# Nanobody mutations against ribosomal protein L17

The surface in question is a mostly helical patch of 50S ribosomal protein L17 from unclassified Candidatus Peregrinibacteria. It is rich in lysines, with acidic, polar and hydrophobic side chains set among them.

Target sequence: MRHGVKKVKLGSDRDHGRSMVKNISIDLIIHEKVKTIAGRAQAVMPLVEKLIGVAKRPNKTLAIKHISKALNHENASKKLIEVLAKRYEGKNSGYVRKTFLKYRKGDNAHLVLIELV

Starting nanobody (VHH): QVKLEESGGGLVQAGGSLRLSCAASERISDDYSTAWFRQAPGAEREFVAVIYQIAGFTYYADSVKGRFTISRDNAKVTVYLQMNNLKREDTAVYFCAVRSTYSPPDSEKNVKYWGQGTQVTVSS

Modelled complex:
């Protein structure tokens, strides 16, 4: 990969990638299941796991601030605080699982289902 | 014992709007959420919308999403359901319910207090 190709891709691809991971994370939080490609799931799963952990912290003011900065989505942040933190109160990790669905033929991507446990 | 009083029901033409109110006799603790359910004649009661007390999380049934808005007053004693673009399928008795936040958003489980219900009738 040549350096010039990376320069063309960096700003746009990086911003698009962060926005896509955030949007998929929001969808997972709100709907509790989402189909995506394995590469995106690898970024989404640890983010959502961390945010659920943050939502469980006793200082809800700081937790809300952290989650809001990460997601910039008011209702998803509220769901983490009011629903998911309580649901996973007794669980220390493993809030999200990934299931292989199929190998997508057009671009050879692995299609996966990620879902809240 | 908290008492819930629904109001704002009535007869309205399709496409019209109504605003339901659920007034609690005292402030509802932050450990509860307030939901609306509805029951059409001959049908099982179904979830409509819920609002939570701490951060104000809201959740809607798919059938009302985009048309109905749940909200609360600053004193947290009254919850509102703004119903826009009403359809004949929205005809039902609407019940206010105060329930524990440990249940799923759309669940009837752990309802502590039910209101008496208010009739909404949508004519063609």
């Amino acid at each position: 990969m040549r350096h010039g190709v990376k320069k063309v891709k960096l700003g746009s691809d990086r911003d698009h990638g962060r926005s896509m991971v955030k949007n998929i994370s929001i969808d997972l939080i709100i709907h509790e299941k989402v189909k995506t490609i394995a590469g995106r799931a690898q970024a989404v799963m640890p983010l959502v796991e961390k945010l659920i952990g943050v939502a469980k912290r006793p200082n809800k003011t700081l937790a809300i601030k952290h989650i809001s900065k990460a997601l910039n989505h008011e209702n998803a942040s509220k769901k983490l605080i009011e629903v998911l933190a309580k649901r996973y109160e007794g669980k220390n990790s493993g809030y999200v699982r990934k299931t292989f669905l199929k190998y997508r033929k057009g671009d050879n991507a692995h299609l996966v289902l990620i879902e809240l446990v | 014992q908290v008492k819930l009083e629904e109001s704002g029901g009535g007869l309205v033409q399709a496409g019209g709007s109504l605003r339901l109110s659920c007034a609690a006799s005292e402030r509802i603790s932050d450990d509860y959420s307030t939901a609306w359910f509805r029951q059409a004649p001959g049908a099982e009661r179904e979830f409509v919308a819920v609002i939570y007390q701490i951060a104000g999380f809201t959740y809607y049934a798919d059938s009302v999403k985009g048309r109905f808005t749940i909200s609360r007053d600053n004193a947290k004693v009254t919850v509102y359901l703004q119903m826009n673009n009403l359809k004949r399928e929205d005809t039902a008795v609407y019940f206010c319910a105060v329930r524990s936040t440990y249940s799923p958003p759309d669940s009837e489980k752990n309802v502590k207090y039910w209101g008496q219900g208010t009739q909404v009738t949508v004519s063609s």

Every structure and outcome here comes from a computational model, so each is a plausible estimate and none is a measurement. Residues are numbered sequentially along each chain, not by an antibody scheme. Each trial mutates the working design, the best so far, and is compared with it. At first this is the starting nanobody, which cannot be placed reliably on the target.

## Trial 1: A55G/G56R/Y102S

The binder's Ala55 and Gly56 in CDR2 become glycine and arginine, and Tyr102 in CDR3 becomes serine. None has known contacts. The variant ranks lower and is dropped. Its placement is also uncertain, so contacts cannot explain the result.

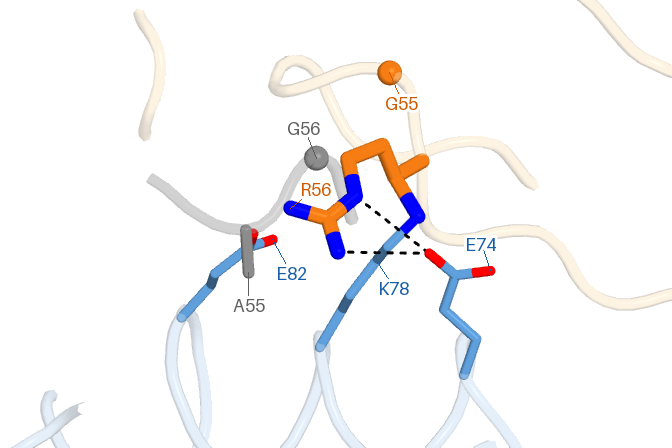
G56R and A55G, with old side chains in gray, new ones in orange, and target Glu74, Lys78 and Glu82 in blue. Only one of the repeated predictions is pictured each time, with dashes for its possible hydrogen bonds; the discussion ignores those that don't recur across predictions.

## Trial 2: Y52L/T101N/P105L

Leucine replaces both Tyr52 in the binder's CDR2 and the rigid Pro105 in CDR3, while Thr101 becomes asparagine. This combination ranks below the starting nanobody, and no dependable interface emerges to show why.

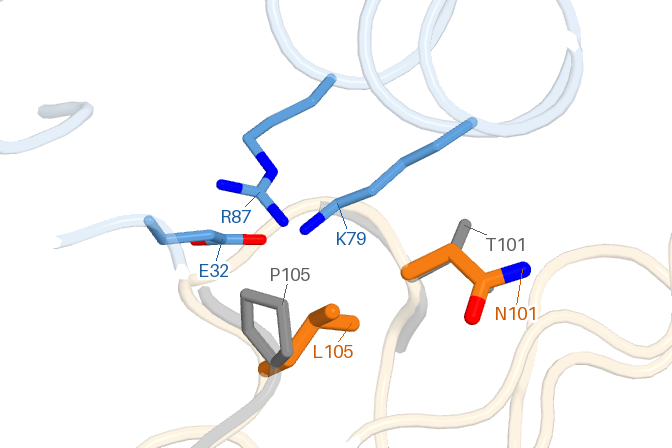
P105L and T101N near target Glu32, Lys79 and Arg87, with the old binder superposed on the new pose.

## Trial 3: I54N/F57Q

Two hydrophobic CDR2 residues, Ile54 and Phe57, become polar amides. The result ranks lower. Losing nonpolar surface may be the cost, though the pose is too uncertain to confirm it.

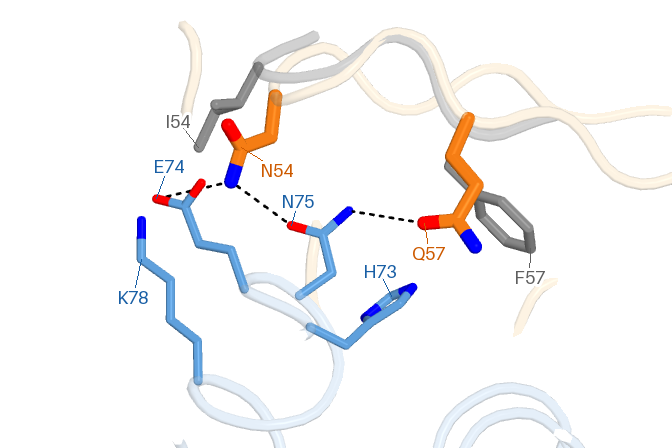
F57Q and I54N near target His73, Glu74, Asn75 and Lys78, with the old binder superposed on the new pose.

## Trial 4: G56N/P105F

Asparagine replaces the binder's flexible Gly56, and phenylalanine its constrained Pro105. The starting nanobody again ranks higher. Either mutation could reshape a loop, but there is no settled pose to inspect.

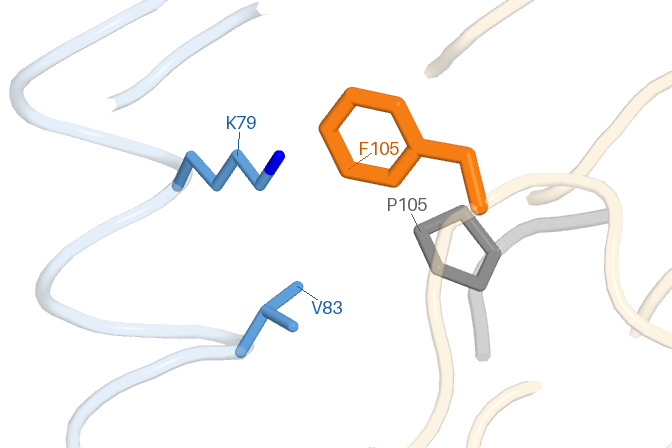
P105F beside target Lys79 and Val83.

## Trial 5: Y52F/F57N

In CDR2, Tyr52 loses its hydroxyl and Phe57 trades its ring for a small amide. The pair ranks lower. The binder still has no clear position, which leaves the cause open.

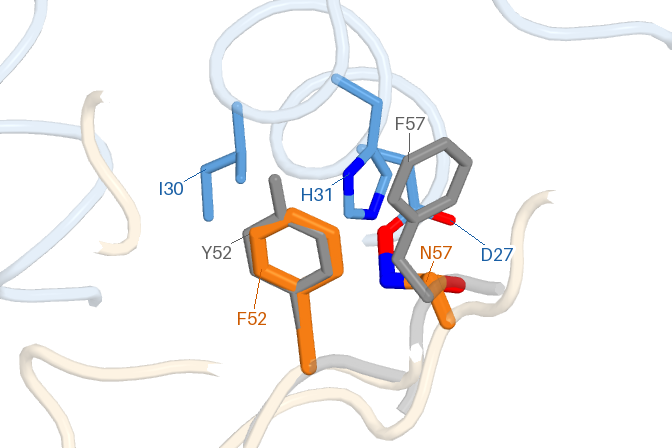
F57N and Y52F near target Asp27, Ile30 and His31, with the old binder superposed on the new pose.

## Trial 6: A55Y/F57E/T58Q

The binder's Ala55 grows to tyrosine, Phe57 becomes a charged glutamate, and Thr58 becomes glutamine. Together they rank lower, so the starting nanobody remains the working design. No trustworthy contacts help to separate their effects.

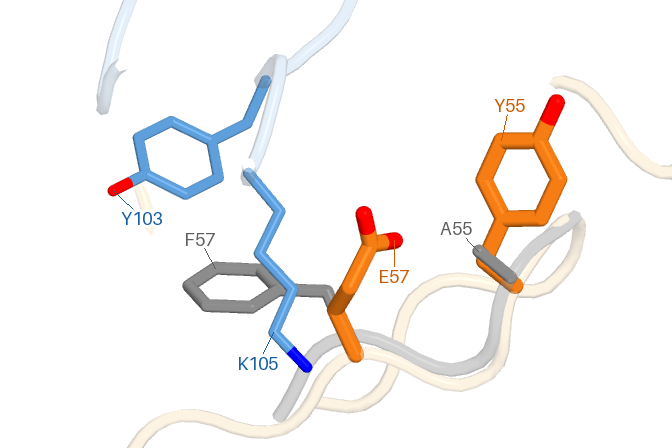
F57E and A55Y near target Tyr103 and Lys105, with the old binder superposed on the new pose.

## Trial 7: I54V/T58H/S103R

In CDR2, Ile54 shortens to valine and Thr58 becomes histidine, while Ser103 in CDR3 becomes arginine. The variant ranks higher and becomes the working design.

The binder now takes a definite pose. Its Val54 rests against target Glu82 and hydrogen-bonds to it through the backbone. Binder His58 lies against target Asn75, bonding through both backbone and side chain, whereas binder Arg103 only grazes target Arg87. Histidine can donate or accept a hydrogen bond, which suits an amide partner. The contacts point toward CDR2 as the source of the gain, but no mutation is isolated.

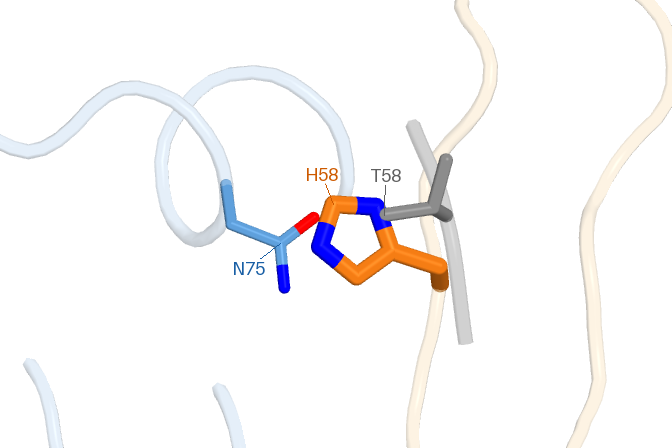
T58H beside target Asn75.

## Trial 8: V54N/Y59E

Asparagine replaces binder Val54, a partner of target Glu82. Glutamate replaces binder Tyr59, which sits against target Ile30 and His31 and hydrogen-bonds to the histidine. This ranks far lower and is discarded.

The defined pose is lost. Glutamate is probably a poor substitute for a ring covering a hydrophobic isoleucine. However, asparagine at 54 also features in trial 3 and may share the blame.

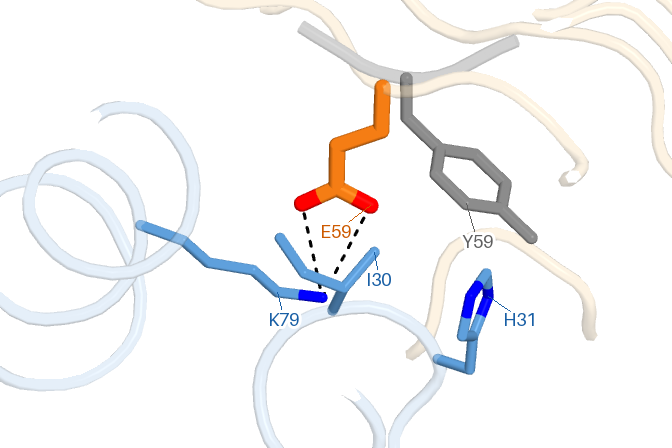
Y59E beside target Ile30, His31 and Lys79.

## Trial 9: A55M/R103G

Binder Ala55, which touches target Lys78 and Glu82 and bonds to the latter through its backbone, becomes methionine. Binder Arg103, at the fringe of target Arg87, becomes glycine. The design ranks higher, and both mutations carry forward.

Met55 keeps alanine's contacts, reaches target Ile81 and adds a backbone hydrogen bond to target Lys78. Gly103 remains marginal, and binder Tyr102 loses its backbone bond to target Arg87. Better hydrophobic coverage plausibly helps, as may removing a positive charge near a basic patch.

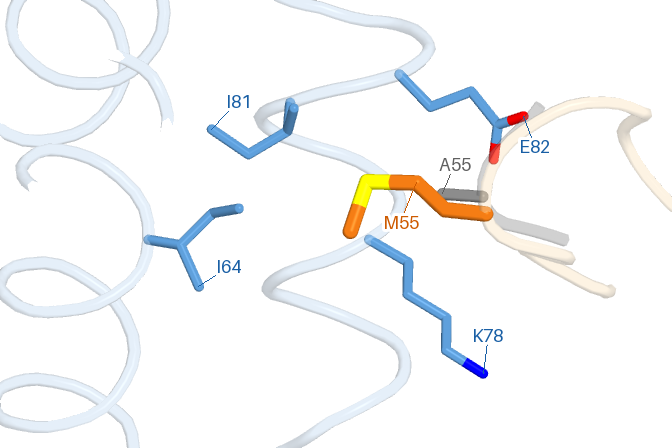
A55M among target Ile64, Lys78, Ile81 and Glu82.

## Trial 10: M55Y/P105N

Tyrosine replaces binder Met55, which lies against target Lys78, Ile81 and Glu82. Asparagine replaces binder Pro105, which only brushes target Glu32, Lys79 and Arg87. Ranking higher, this variant takes over as the working design.

Tyr55 retains methionine's contacts and extends to target Ile64. Asn105 hydrogen-bonds to target Lys79 and the backbone of target Ile30, and binder Tyr102 regains its backbone bond to target Arg87. The ring seems to cover more hydrophobic surface, while the amide offers bonds that proline's side chain cannot. Either could drive the gain. Tyr55 also appears in the lower-ranked trial 6, so any benefit apparently depends on its neighbours.

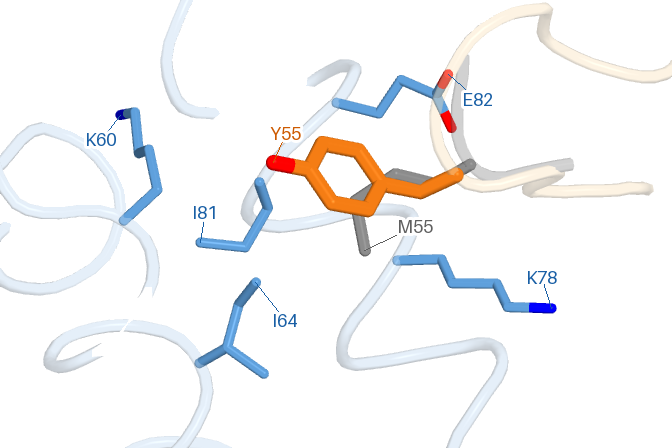
M55Y among target Lys60, Ile64, Lys78, Ile81 and Glu82.

## Trial 11: V54T/Y55H/G56S

Three consecutive binder residues change. Val54, Tyr55 and Gly56 all bond to target Glu82 through their backbones, and Tyr55 also covers target Ile64 and Ile81. The variant ranks far lower and is set aside.

It can no longer be placed with confidence. The smaller, more polar histidine may cover the isoleucines poorly, and threonine or serine may disturb the turn around Glu82.

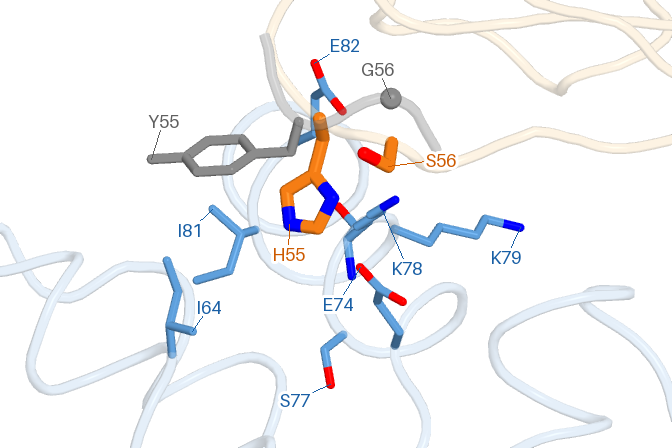
Y55H and G56S near target Ile64, Lys78, Ile81 and Glu82, with the variant superposed on the earlier design's pose.

## Trial 12: T101N/Y102Q

In CDR3, Thr101, which scarcely meets target Val83, becomes asparagine. Glutamine replaces binder Tyr102, which leans on target Lys86 and Arg87 and bonds to the arginine through its backbone. The working design ranks far higher than this variant and stays.

Neither new residue holds a consistent contact. Binder Tyr59 also lets go of target His31, and binder Asn105 loses its bond to target Ile30. A ring lying along long basic side chains may brace the wider interface, although T101N, also present in trial 2, could contribute to the drop.

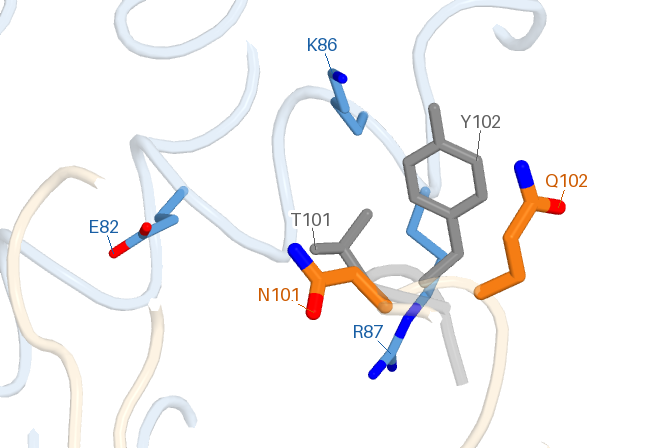
Y102Q and T101N near target Glu82, Lys86 and Arg87.

## Trial 13: Y55K/F57S/G103Y

Lysine replaces binder Tyr55 over the target's Ile64 and Ile81. Serine replaces binder Phe57, which nestles among target Asn75, Lys78, Lys79 and Val83. Binder Gly103, whose backbone now bonds to target Arg87, becomes tyrosine. The set ranks far lower and is not kept.

No reliable pose survives. Removing both CDR2 rings probably strips away much of the packing, and the new lysine may be repelled by the target's own. The effect of Tyr103 cannot be separated.

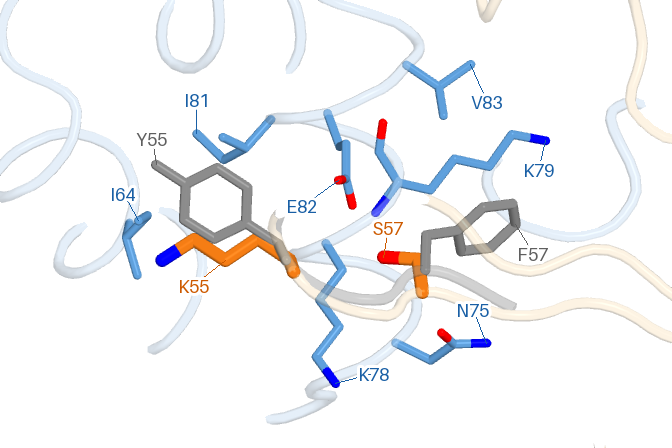
Y55K and F57S near target Ile64, Asn75, Lys78, Lys79, Ile81 and Val83, with the variant superposed on the earlier design's pose.

## Trial 14: F57L/N105Y

Binder Phe57, seated on the helical surface from target Asn75 to Val83, becomes leucine. Binder Asn105, bonded to target Ile30 and Lys79, becomes tyrosine. The ranking falls far below that of the working design, which stands.

The placement again becomes uncertain. Leucine is hydrophobic but may lack the breadth of a ring, and tyrosine may be too long to reproduce asparagine's bonds.

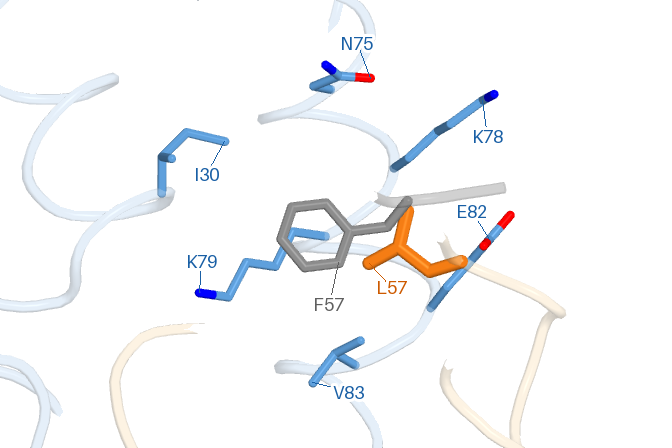
F57L among target Ile30, Asn75, Lys78, Lys79, Glu82 and Val83.

## Trial 15: G56R/H58N

Arginine replaces binder Gly56, whose backbone bonds to target Glu82, and asparagine replaces binder His58, the partner of target Asn75. This pair ranks far lower and is dropped.

Arg56 only skims target Asn75, and Asn58 finds no lasting partner. Binder Tyr52 comes off target Glu82 and Val83, and binder Val54 loses its bond to Glu82. New contacts, from binder Tyr55 to target Val83 and binder Asn105 to target Glu32, evidently do not compensate. The pattern suggests that CDR2 shifts, through added bulk at 56, loss of the histidine, or both.

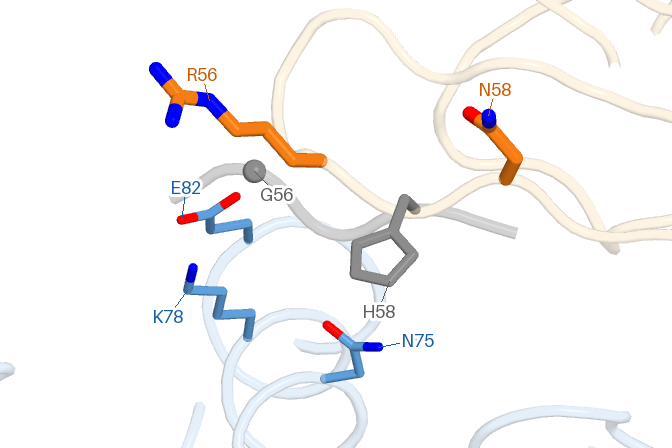
G56R and H58N near target Asn75, Lys78 and Glu82.

## The resulting design: I54V/A55Y/T58H/S103G/P105N

The best design is the one from trial 10. It ranks far higher than the start and has a confidently predicted interface.

Its sequence: QVKLEESGGGLVQAGGSLRLSCAASERISDDYSTAWFRQAPGAEREFVAVIYQVYGFHYYADSVKGRFTISRDNAKVTVYLQMNNLKREDTAVYFCAVRSTYGPNDSEKNVKYWGQGTQVTVSS

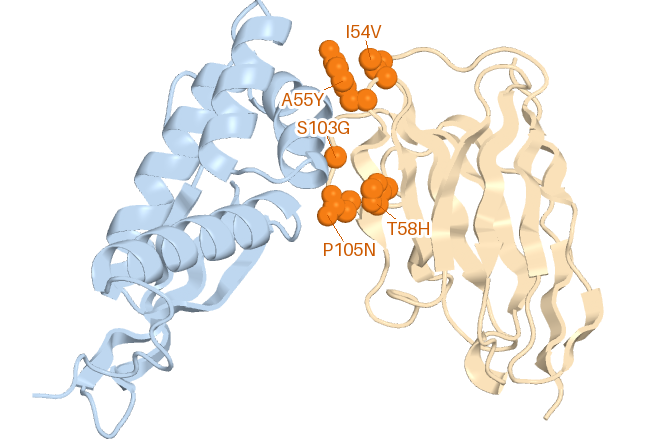
The whole complex, with the target in pale blue, the binder in pale orange and the side chains that differ from the start as orange spheres.

## What this target wants from a binder

The predictions favor a CDR2 whose backbone, from 54 through 57, hydrogen-bonds to target Glu82, with a compact valine at 54 and glycine at 56. Rings surround this anchor. Binder Tyr55 covers target Ile64 and Ile81, Phe57 sits among target Asn75, Lys78, Lys79 and Val83, and Tyr52 meets target Glu82 and Val83. Further along, binder His58 pairs with target Asn75, and Tyr59 with target Ile30 and His31.

In CDR3 they favor tyrosine at 102 against target Lys86 and Arg87, glycine at 103, and a short amide at 105 that reaches target Ile30 and Lys79. Asp31 in CDR1, never mutated, adds a salt bridge to target Lys86.

Predicted binding is poorer in variants that replace Phe57, Tyr52, Tyr59 or Tyr102, give 56 a side chain, make 54 polar, or put leucine or an aromatic ring at 105. These are the changes to avoid, with the caution that every trial combines mutations, so each preference at a single position is an inference.